# Reading a nanobody interface, swap by swap

The target, phosphoribosyl-AMP cyclohydrolase from Lachnospiraceae: MQVSREPLLERHSMKKRLIWQRQLKSMNKSEQKKYRWAELKKLSDGLLPVVVQDNESNQVLMVAYMNEEAWNKTLETGTMTYYSRSRKELWIKGATSGHYQYVKSLYLDCDYDTLLAKVEQVGAACHTGSRSCFFHQVEK

The starting nanobody: QVQLQESGGGLVQAGGSLRLSCAASGSSVSNNVVTWYRQAPGKQREWVATMFANGMTAYASSVEGRFTLSRDNAKNTVYLQMNSLKPEDTAVYYCNLYKGSTQYWGQGTQVTVSS

Co-folded model of the target and the binder:
């Protein structure tokens, strides 16, 4: 996984394309929104937190973690793959249950240390059968 | 009905460039995920690059730095700009669009890179 190279500009500043506010509006071609795993700010254990959100409803479904292999697999297949810290292995969300998460969009937060994945969620995100893992309300 | 048509393949000398197009109908490229694959003779189909709905892109390590995705939403088309081509890039290139679990494939376009 890599970051696309910013085009060099010969004239004084088509580097301002690189400020990106102007360039993004002129291009329905967001092809330069690419980030390499190495550029992401990982936790001390080398993992990247992922917030998973239903693309249609914007409901937050779950939080999980990726290592580099999970990141690459997700980008390659378009289905969410995570790293289980407790089992020390990859897990492809839905491989057993059929409750796959099909990636629609990926965003990094402002510090490049958390991934937001907007997904088409098949069935329940939670192993309990709940659509979202966030169903225990904290009392006032 | 979603249909995809690839174009822009051809014969090019090593070091050259080609731009492939994946024109879609029946679904918007800006609302879906479009992926390029390639298959060389005697080899399994391999992933090349993906454009996600929000415009984020990802590339296989073998093509990174040389291939660039872009799209034109008005033409409902995704482009793969291929620079610094090598003989090992010779393959039939396919585009794919998926909506949830359903995938749609084009018929492919041949790219041949000669030394």
């Amino acid at each position: 996984m890599q970051v696309s190279r910013e085009p060099l500009l010969e004239r004084h500043s088509m580097k301002k394309r690189l400020i990106w506010q102007r360039q993004l509006k002129s291009m329905n071609k967001s092809e330069q929104k690419k980030y390499r795993w190495a550029e992401l700010k990982k936790l001390s254990d080398g993992l990247l937190p992922v917030v998973v959100q239903d693309n249609e409803s914007n409901q937050v479904l779950m939080v999980a973690y990726m290592n580099e292999e999970a990141w690459n697999k997700t980008l390659e297949t378009g289905t969410m793959t995570y790293y289980s810290r407790s089992r020390k292995e990859l897990w492809i969300k839905g491989a057993t249950s059929g409750h796959y998460q099909y990636v629609k969009s990926l965003y990094l937060d402002c510090d490049y240390d958390t991934l937001l994945a907007k997904v088409e969620q098949v069935g329940a995100a939670c192993h309990t059968g709940s659509r979202s893992c966030f169903f225990h309300q904290v009392e006032k | 009905q979603v249909q995809l048509q690839e174009s822009g393949g051809g014969l090019v000398q090593a070091g050259g460039s080609l731009r492939l197009s994946c024109a879609a109908s029946g679904s918007s490229v800006s609302n879906n995920v479009v992926t390029w694959y390639r298959q060389a003779p005697g080899k399994q189909r391999e992933w090349v690059a993906t454009m996600f709905a929000n415009g984020m892109t990802a590339y296989a390590s073998s093509v990174e730095g040389r291939f660039t995705l872009s799209r034109d939403n008005a033409k409902n088309t995704v482009y793969l700009q291929m620079n610094s081509l090598k003989p090992e890039d010779t393959a039939v290139y396919y585009c794919n669009l998926y909506k949830g679990s359903t995938q749609y494939w084009g018929q492919g376009t041949q790219v041949t890179v000669s030394s």

The site spans the target's helix around Leu75, strand residues Tyr102 to Leu108, and a loop around Lys33. The nanobody's CDR2 loop touches all three. Numbering is sequential along each chain, rather than by an antibody scheme.

Every structure and change in binding here is computed, not measured. Each design modifies the reference, the best nanobody so far.

## 1. Positions 54 and 57

Problem: Would asparagine 54 to isoleucine with threonine 57 to glutamate, both in CDR2, make binding worse or better?

Solution: Far worse, by prediction; the reference stays. Asn54 hydrogen-bonds to target Ser105 and Leu106, while Thr57 pairs backbones with target Lys33. The variant finds no reliable placement. Isoleucine cannot make asparagine's side-chain bond, but either swap could be responsible.

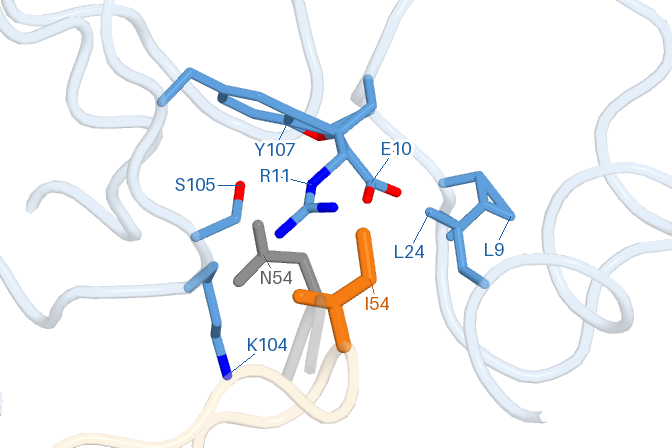
Asparagine 54 to isoleucine near target Lys104, Ser105 and Tyr107, with the old side chain gray, the new orange and the target blue. Dashes in these pictures mark polar contacts in a single prediction; the description keeps to bonds found in a majority of the models.

## 2. Position 56

Problem: Should methionine 56 to phenylalanine, in CDR2, be considered a gain-of-binding variant?

Solution: Yes, it is predicted to gain binding and becomes the reference. Phe56 keeps methionine's contacts with target Trp71 and Leu106 and adds Tyr35, plausibly because a ring suits this aromatic patch. The pose shifts: binder Phe52 reaches target Lys104, while binder Glu64 loses its salt bridge to target Lys34.

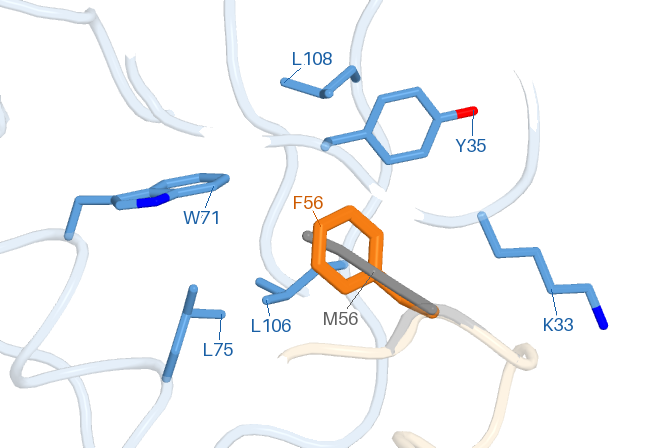
Methionine 56 to phenylalanine among target Tyr35, Trp71 and Leu106.

## 3. Positions 53 and 98

Problem: Would alanine 53 to valine (CDR2) with tyrosine 98 to arginine (CDR3) compromise the nanobody's hold?

Solution: Unlikely; the modelled hold tightens, and both swaps carry forward. In a shifted pose, Val53 retains the backbone bond to target Lys104 and adds packing against it. Tyr98 only grazes the target, whereas Arg98 rests on target Tyr102. Either could supply the gain.

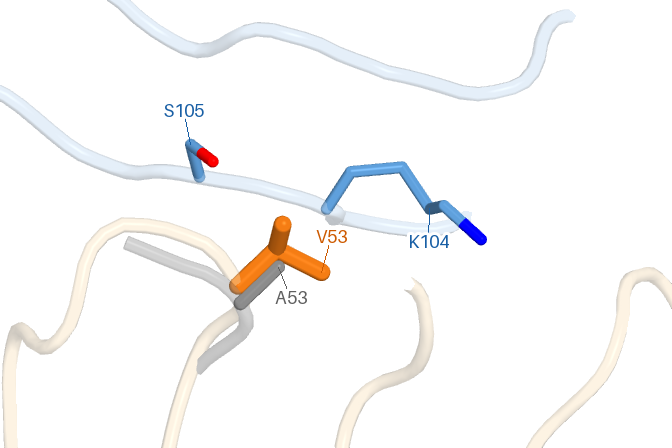
Alanine 53 to valine beside target Lys104 and Ser105.

## 4. Position 98

Problem: How does arginine 98 to phenylalanine affect recognition of the target?

Solution: Predicted recognition suffers, so arginine stays. The pose moves, yet both side chains lie against target Tyr102, leaving the loss unexplained by contacts. Perhaps arginine's charged, hydrogen-bonding tip suits this spot better than a plain ring.

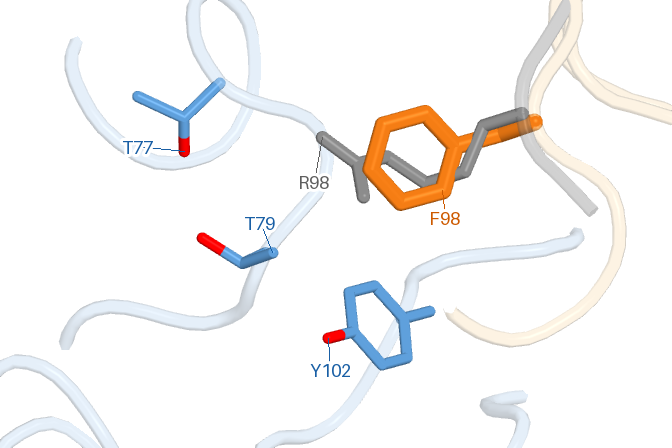
Arginine 98 to phenylalanine near target Thr77, Thr79 and Tyr102.

## 5. Positions 53 and 56

Problem: Would valine 53 to glutamine with phenylalanine 56 to isoleucine weaken or strengthen binding?

Solution: Weaken it, the prediction says, and neither is kept. Gln53 preserves valine's contacts, but Ile56 trades target Trp71 and Leu106 for Lys33. As the pose shifts, binder Thr57 regains its backbone bond, while Phe52 and Asn54 lose contacts with the target strand. The missing ring is a plausible, unisolated cause.

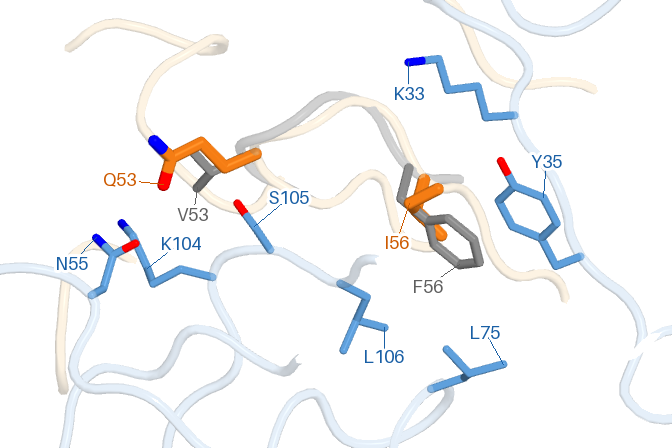
Phenylalanine 56 to isoleucine and valine 53 to glutamine near target Lys33, Tyr35, Lys104 and Leu106.

## 6. Positions 57 and 58

Problem: Does threonine 57 to leucine with alanine 58 to glycine, in CDR2, gain binding?

Solution: Yes, in the model, making this the reference. Thr57 only brushes target Lys34; Leu57 packs against Lys33 and Lys34 and bonds to the Lys33 backbone. Gly58 gives up most of alanine's contact with target Leu75.

The nanobody resettles: its Tyr37 and Thr50 hydrogen-bond to the backbone of target Glu76 and Leu75, respectively, and its Phe56 reaches target Leu108. Removing a methyl group may allow this approach, though neither swap is tested alone.

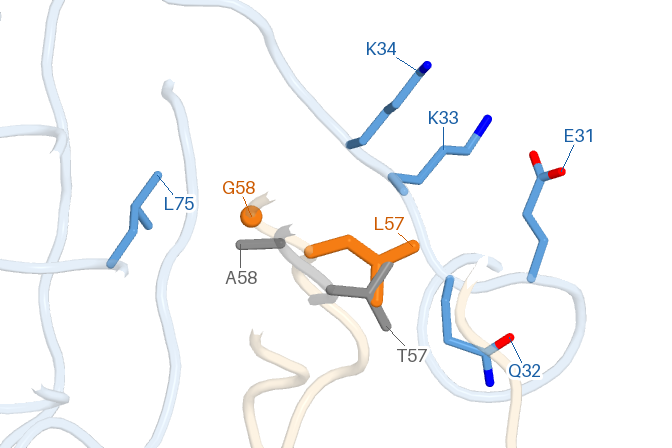
Threonine 57 to leucine and alanine 58 to glycine near target Lys33, Lys34 and Leu75.

## 7. Position 99

Problem: Would lysine 99 to arginine, in CDR3, loosen the hold?

Solution: Unlikely; the predicted hold is about the same, and lysine stays. Neither side chain touches the target consistently, so exchanging positive charges probably matters little.

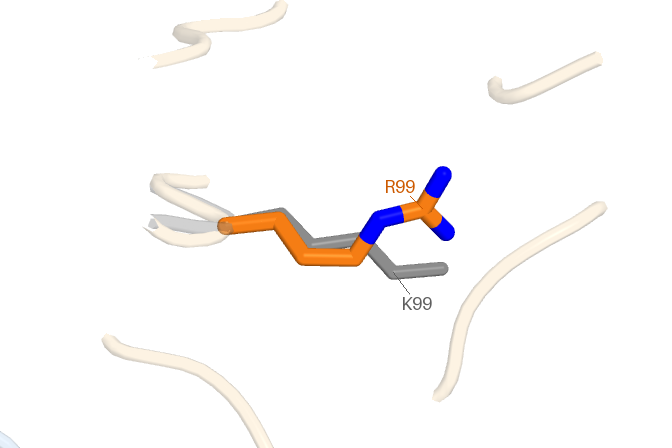
Lysine 99 to arginine, with no target residue close enough to draw.

## 8. Positions 31 and 57

Problem: What does asparagine 31 to aspartate (CDR1) with leucine 57 to alanine do to recognition?

Solution: Computed recognition looks essentially the same, so the reference stands. Asp31 keeps the backbone bond to target Lys104. Ala57 loses leucine's contacts with target Lys33 and Lys34, and binder Phe56 leaves target Leu108. Leucine's packing may be dispensable, unless aspartate compensates.

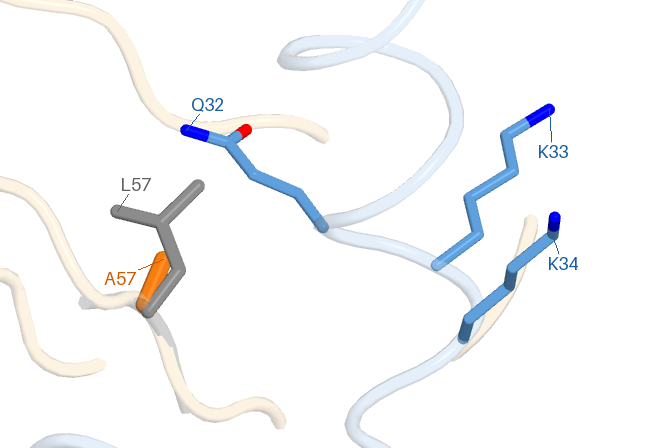
Leucine 57 to alanine beside target Gln32, Lys33 and Lys34.

## 9. Positions 50 and 52

Problem: Would threonine 50 to isoleucine with phenylalanine 52 to tyrosine, in CDR2, help or hurt binding?

Solution: Predicted binding falls sharply, and both are dropped. Ile50 cannot make threonine's hydrogen bond to target Leu75, and binder Tyr37 loses its bond to target Glu76. Tyr52 keeps phenylalanine's packing and adds bonds to the backbone of target Thr74 and Leu75, while binder Gly100 bonds to target Glu120. These gains apparently cannot compensate, though neither swap can be blamed alone.

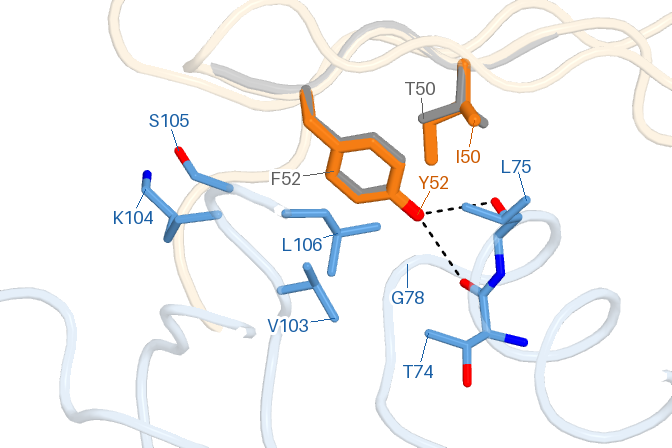
Phenylalanine 52 to tyrosine and threonine 50 to isoleucine near target Thr74, Leu75 and Val103, with the old binder laid onto the new pose.

## 10. Positions 56 and 100

Problem: Is phenylalanine 56 to leucine with glycine 100 to serine (CDR3) a gain-of-binding variant?

Solution: No, it is expected to lose binding and is set aside. Leu56 still meets target Tyr35 and Leu106 but loses Trp71 and Leu108. Ser100 hydrogen-bonds to target Glu120, which glycine only skims. Reduced hydrophobic coverage seems the likelier cause.

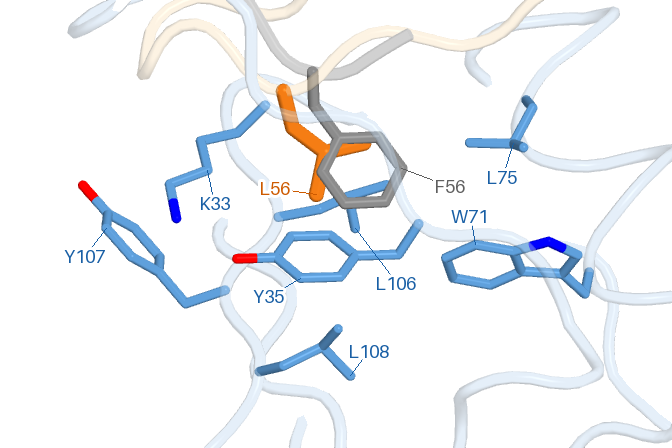
Phenylalanine 56 to leucine among target Tyr35, Trp71, Leu106 and Leu108.

## 11. Position 55

Problem: Would glycine 55 to serine, in CDR2, compromise the hold?

Solution: Probably not; the modelled hold hardly changes, and glycine remains. Both residues merely graze target Lys33, suggesting room for a small side chain but little for it to do.

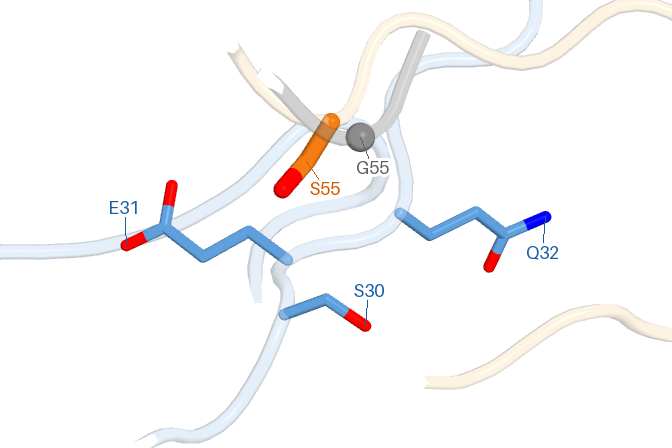
Glycine 55 to serine near target Ser30, Glu31 and Gln32.

## 12. Position 100

Problem: How does glycine 100 to serine alone affect recognition?

Solution: Predicted recognition is much the same, so the reference holds. Serine's hydroxyl bonds to target Glu120, perhaps only replacing bonds to water. This points to Leu56 as the cause of design 10's loss.

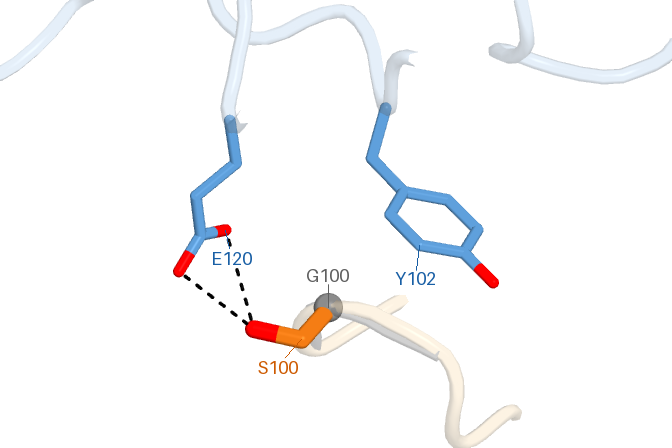
Glycine 100 to serine beside target Tyr102 and Glu120.

## 13. Position 56

Problem: Would phenylalanine 56 to tryptophan make binding worse or better?

Solution: Worse, by computation; phenylalanine stays. Trp56 keeps the ring's partners and adds target Tyr107, while binder Gly100 bonds to target Glu120. The contacts do not explain the loss, though the larger ring may fit awkwardly.

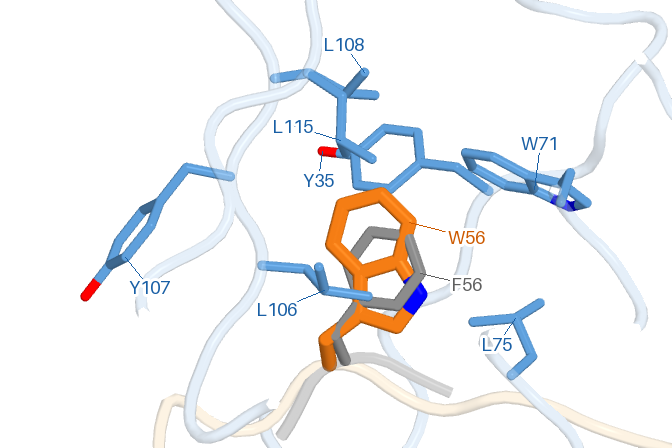
Phenylalanine 56 to tryptophan among target Tyr35, Trp71, Tyr107 and Leu108.

## 14. Positions 57 and 58

Problem: Should leucine 57 to glutamate with glycine 58 to aspartate count as a gain in binding?

Solution: No, the predicted loss is large, and both are discarded. Leu57 lies against target Lys33 and Lys34, and Gly58 beside target Leu75; the variant has no dependable binding position. Nearby lysines might seem to welcome acids, but burying charge against Leu75 could be costly. Glu57 also appears in design 1, though never alone.

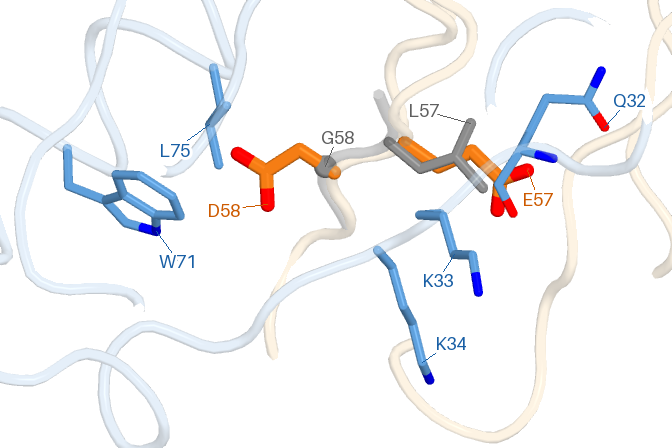
Leucine 57 to glutamate and glycine 58 to aspartate near target Lys33, Lys34 and Leu75, laid onto the earlier design's pose.

## 15. Position 100

Problem: Would glycine 100 to phenylalanine weaken the hold?

Solution: Unlikely; the expected hold is about equal, and glycine stays. Phe100 adds packing against target Tyr102, Glu120 and Val122, plus a backbone bond to Glu120. As with serine, extra contact here brings no clear benefit.

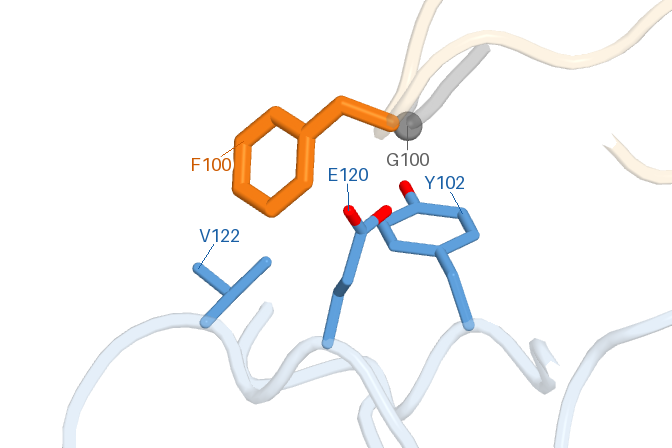
Glycine 100 to phenylalanine near target Tyr102, Glu120 and Val122.

## 16. Position 32

Problem: What is the effect of asparagine 32 to aspartate, in CDR1, on recognition?

Solution: Modelled recognition looks unchanged, so asparagine remains. Asp32 turns a faint contact with target Lys104 into a salt bridge, but binder Arg98 loses a hydrogen bond it makes in the reference to the backbone of target Thr77. The effects may cancel.

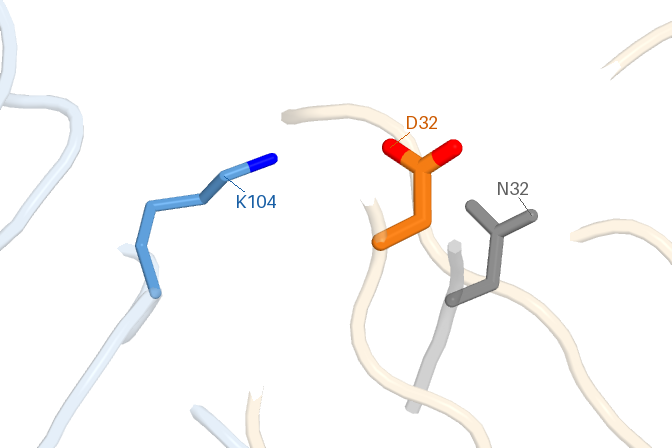
Asparagine 32 to aspartate beside target Lys104.

## 17. Position 56

Problem: Would phenylalanine 56 to glutamate improve or impair binding?

Solution: Impair it severely, by prediction; the reference stands. No credible placement emerges. Phe56 sits among target Tyr35, Trp71, Leu106 and Leu108, where a carboxylate would probably shed water without finding a compensating charge.

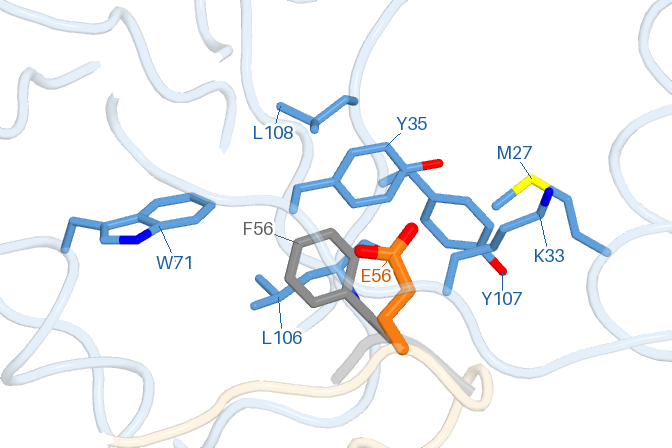
Phenylalanine 56 to glutamate near target Tyr35, Trp71, Leu106 and Leu108, laid onto the earlier design's pose.

## The resulting nanobody

Design 6 is the overall best, with a confidently modelled interface and far better predicted binding than the start. It carries Val53, Phe56, Leu57, Gly58 and Arg98.

Its sequence: QVQLQESGGGLVQAGGSLRLSCAASGSSVSNNVVTWYRQAPGKQREWVATMFVNGFLGYASSVEGRFTLSRDNAKNTVYLQMNSLKPEDTAVYYCNLRKGSTQYWGQGTQVTVSS

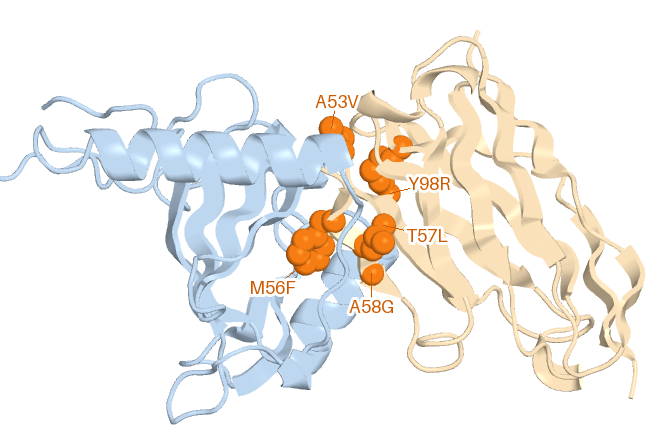
The final complex, target pale blue and binder pale orange, with side chains that differ from the start as orange spheres.

## What this target wants

The predictions favor an interface built on CDR2. The clearest preference is phenylalanine at binder position 56, against target Tyr35, Trp71, Leu106 and Leu108. Methionine, tryptophan and apparently leucine do less well, and glutamate far worse.

Along the target strand, they favor keeping the binder's hydrophobic Phe52 and Val53 and hydrogen-bonding Asn54. Beside the target helix, they favor polar Thr50 and Tyr37, with tiny Gly58 paired with Leu57, although alanine at 57 appears tolerable. Several of these preferences rest on paired swaps. Against target Tyr102, arginine at binder position 98 beats phenylalanine.

The predictions argue against acids at binder positions 56 to 58, and against combining Ile50 with Tyr52. The swaps tried at binder positions 32, 55, 99 and 100 change little, even when they add contacts.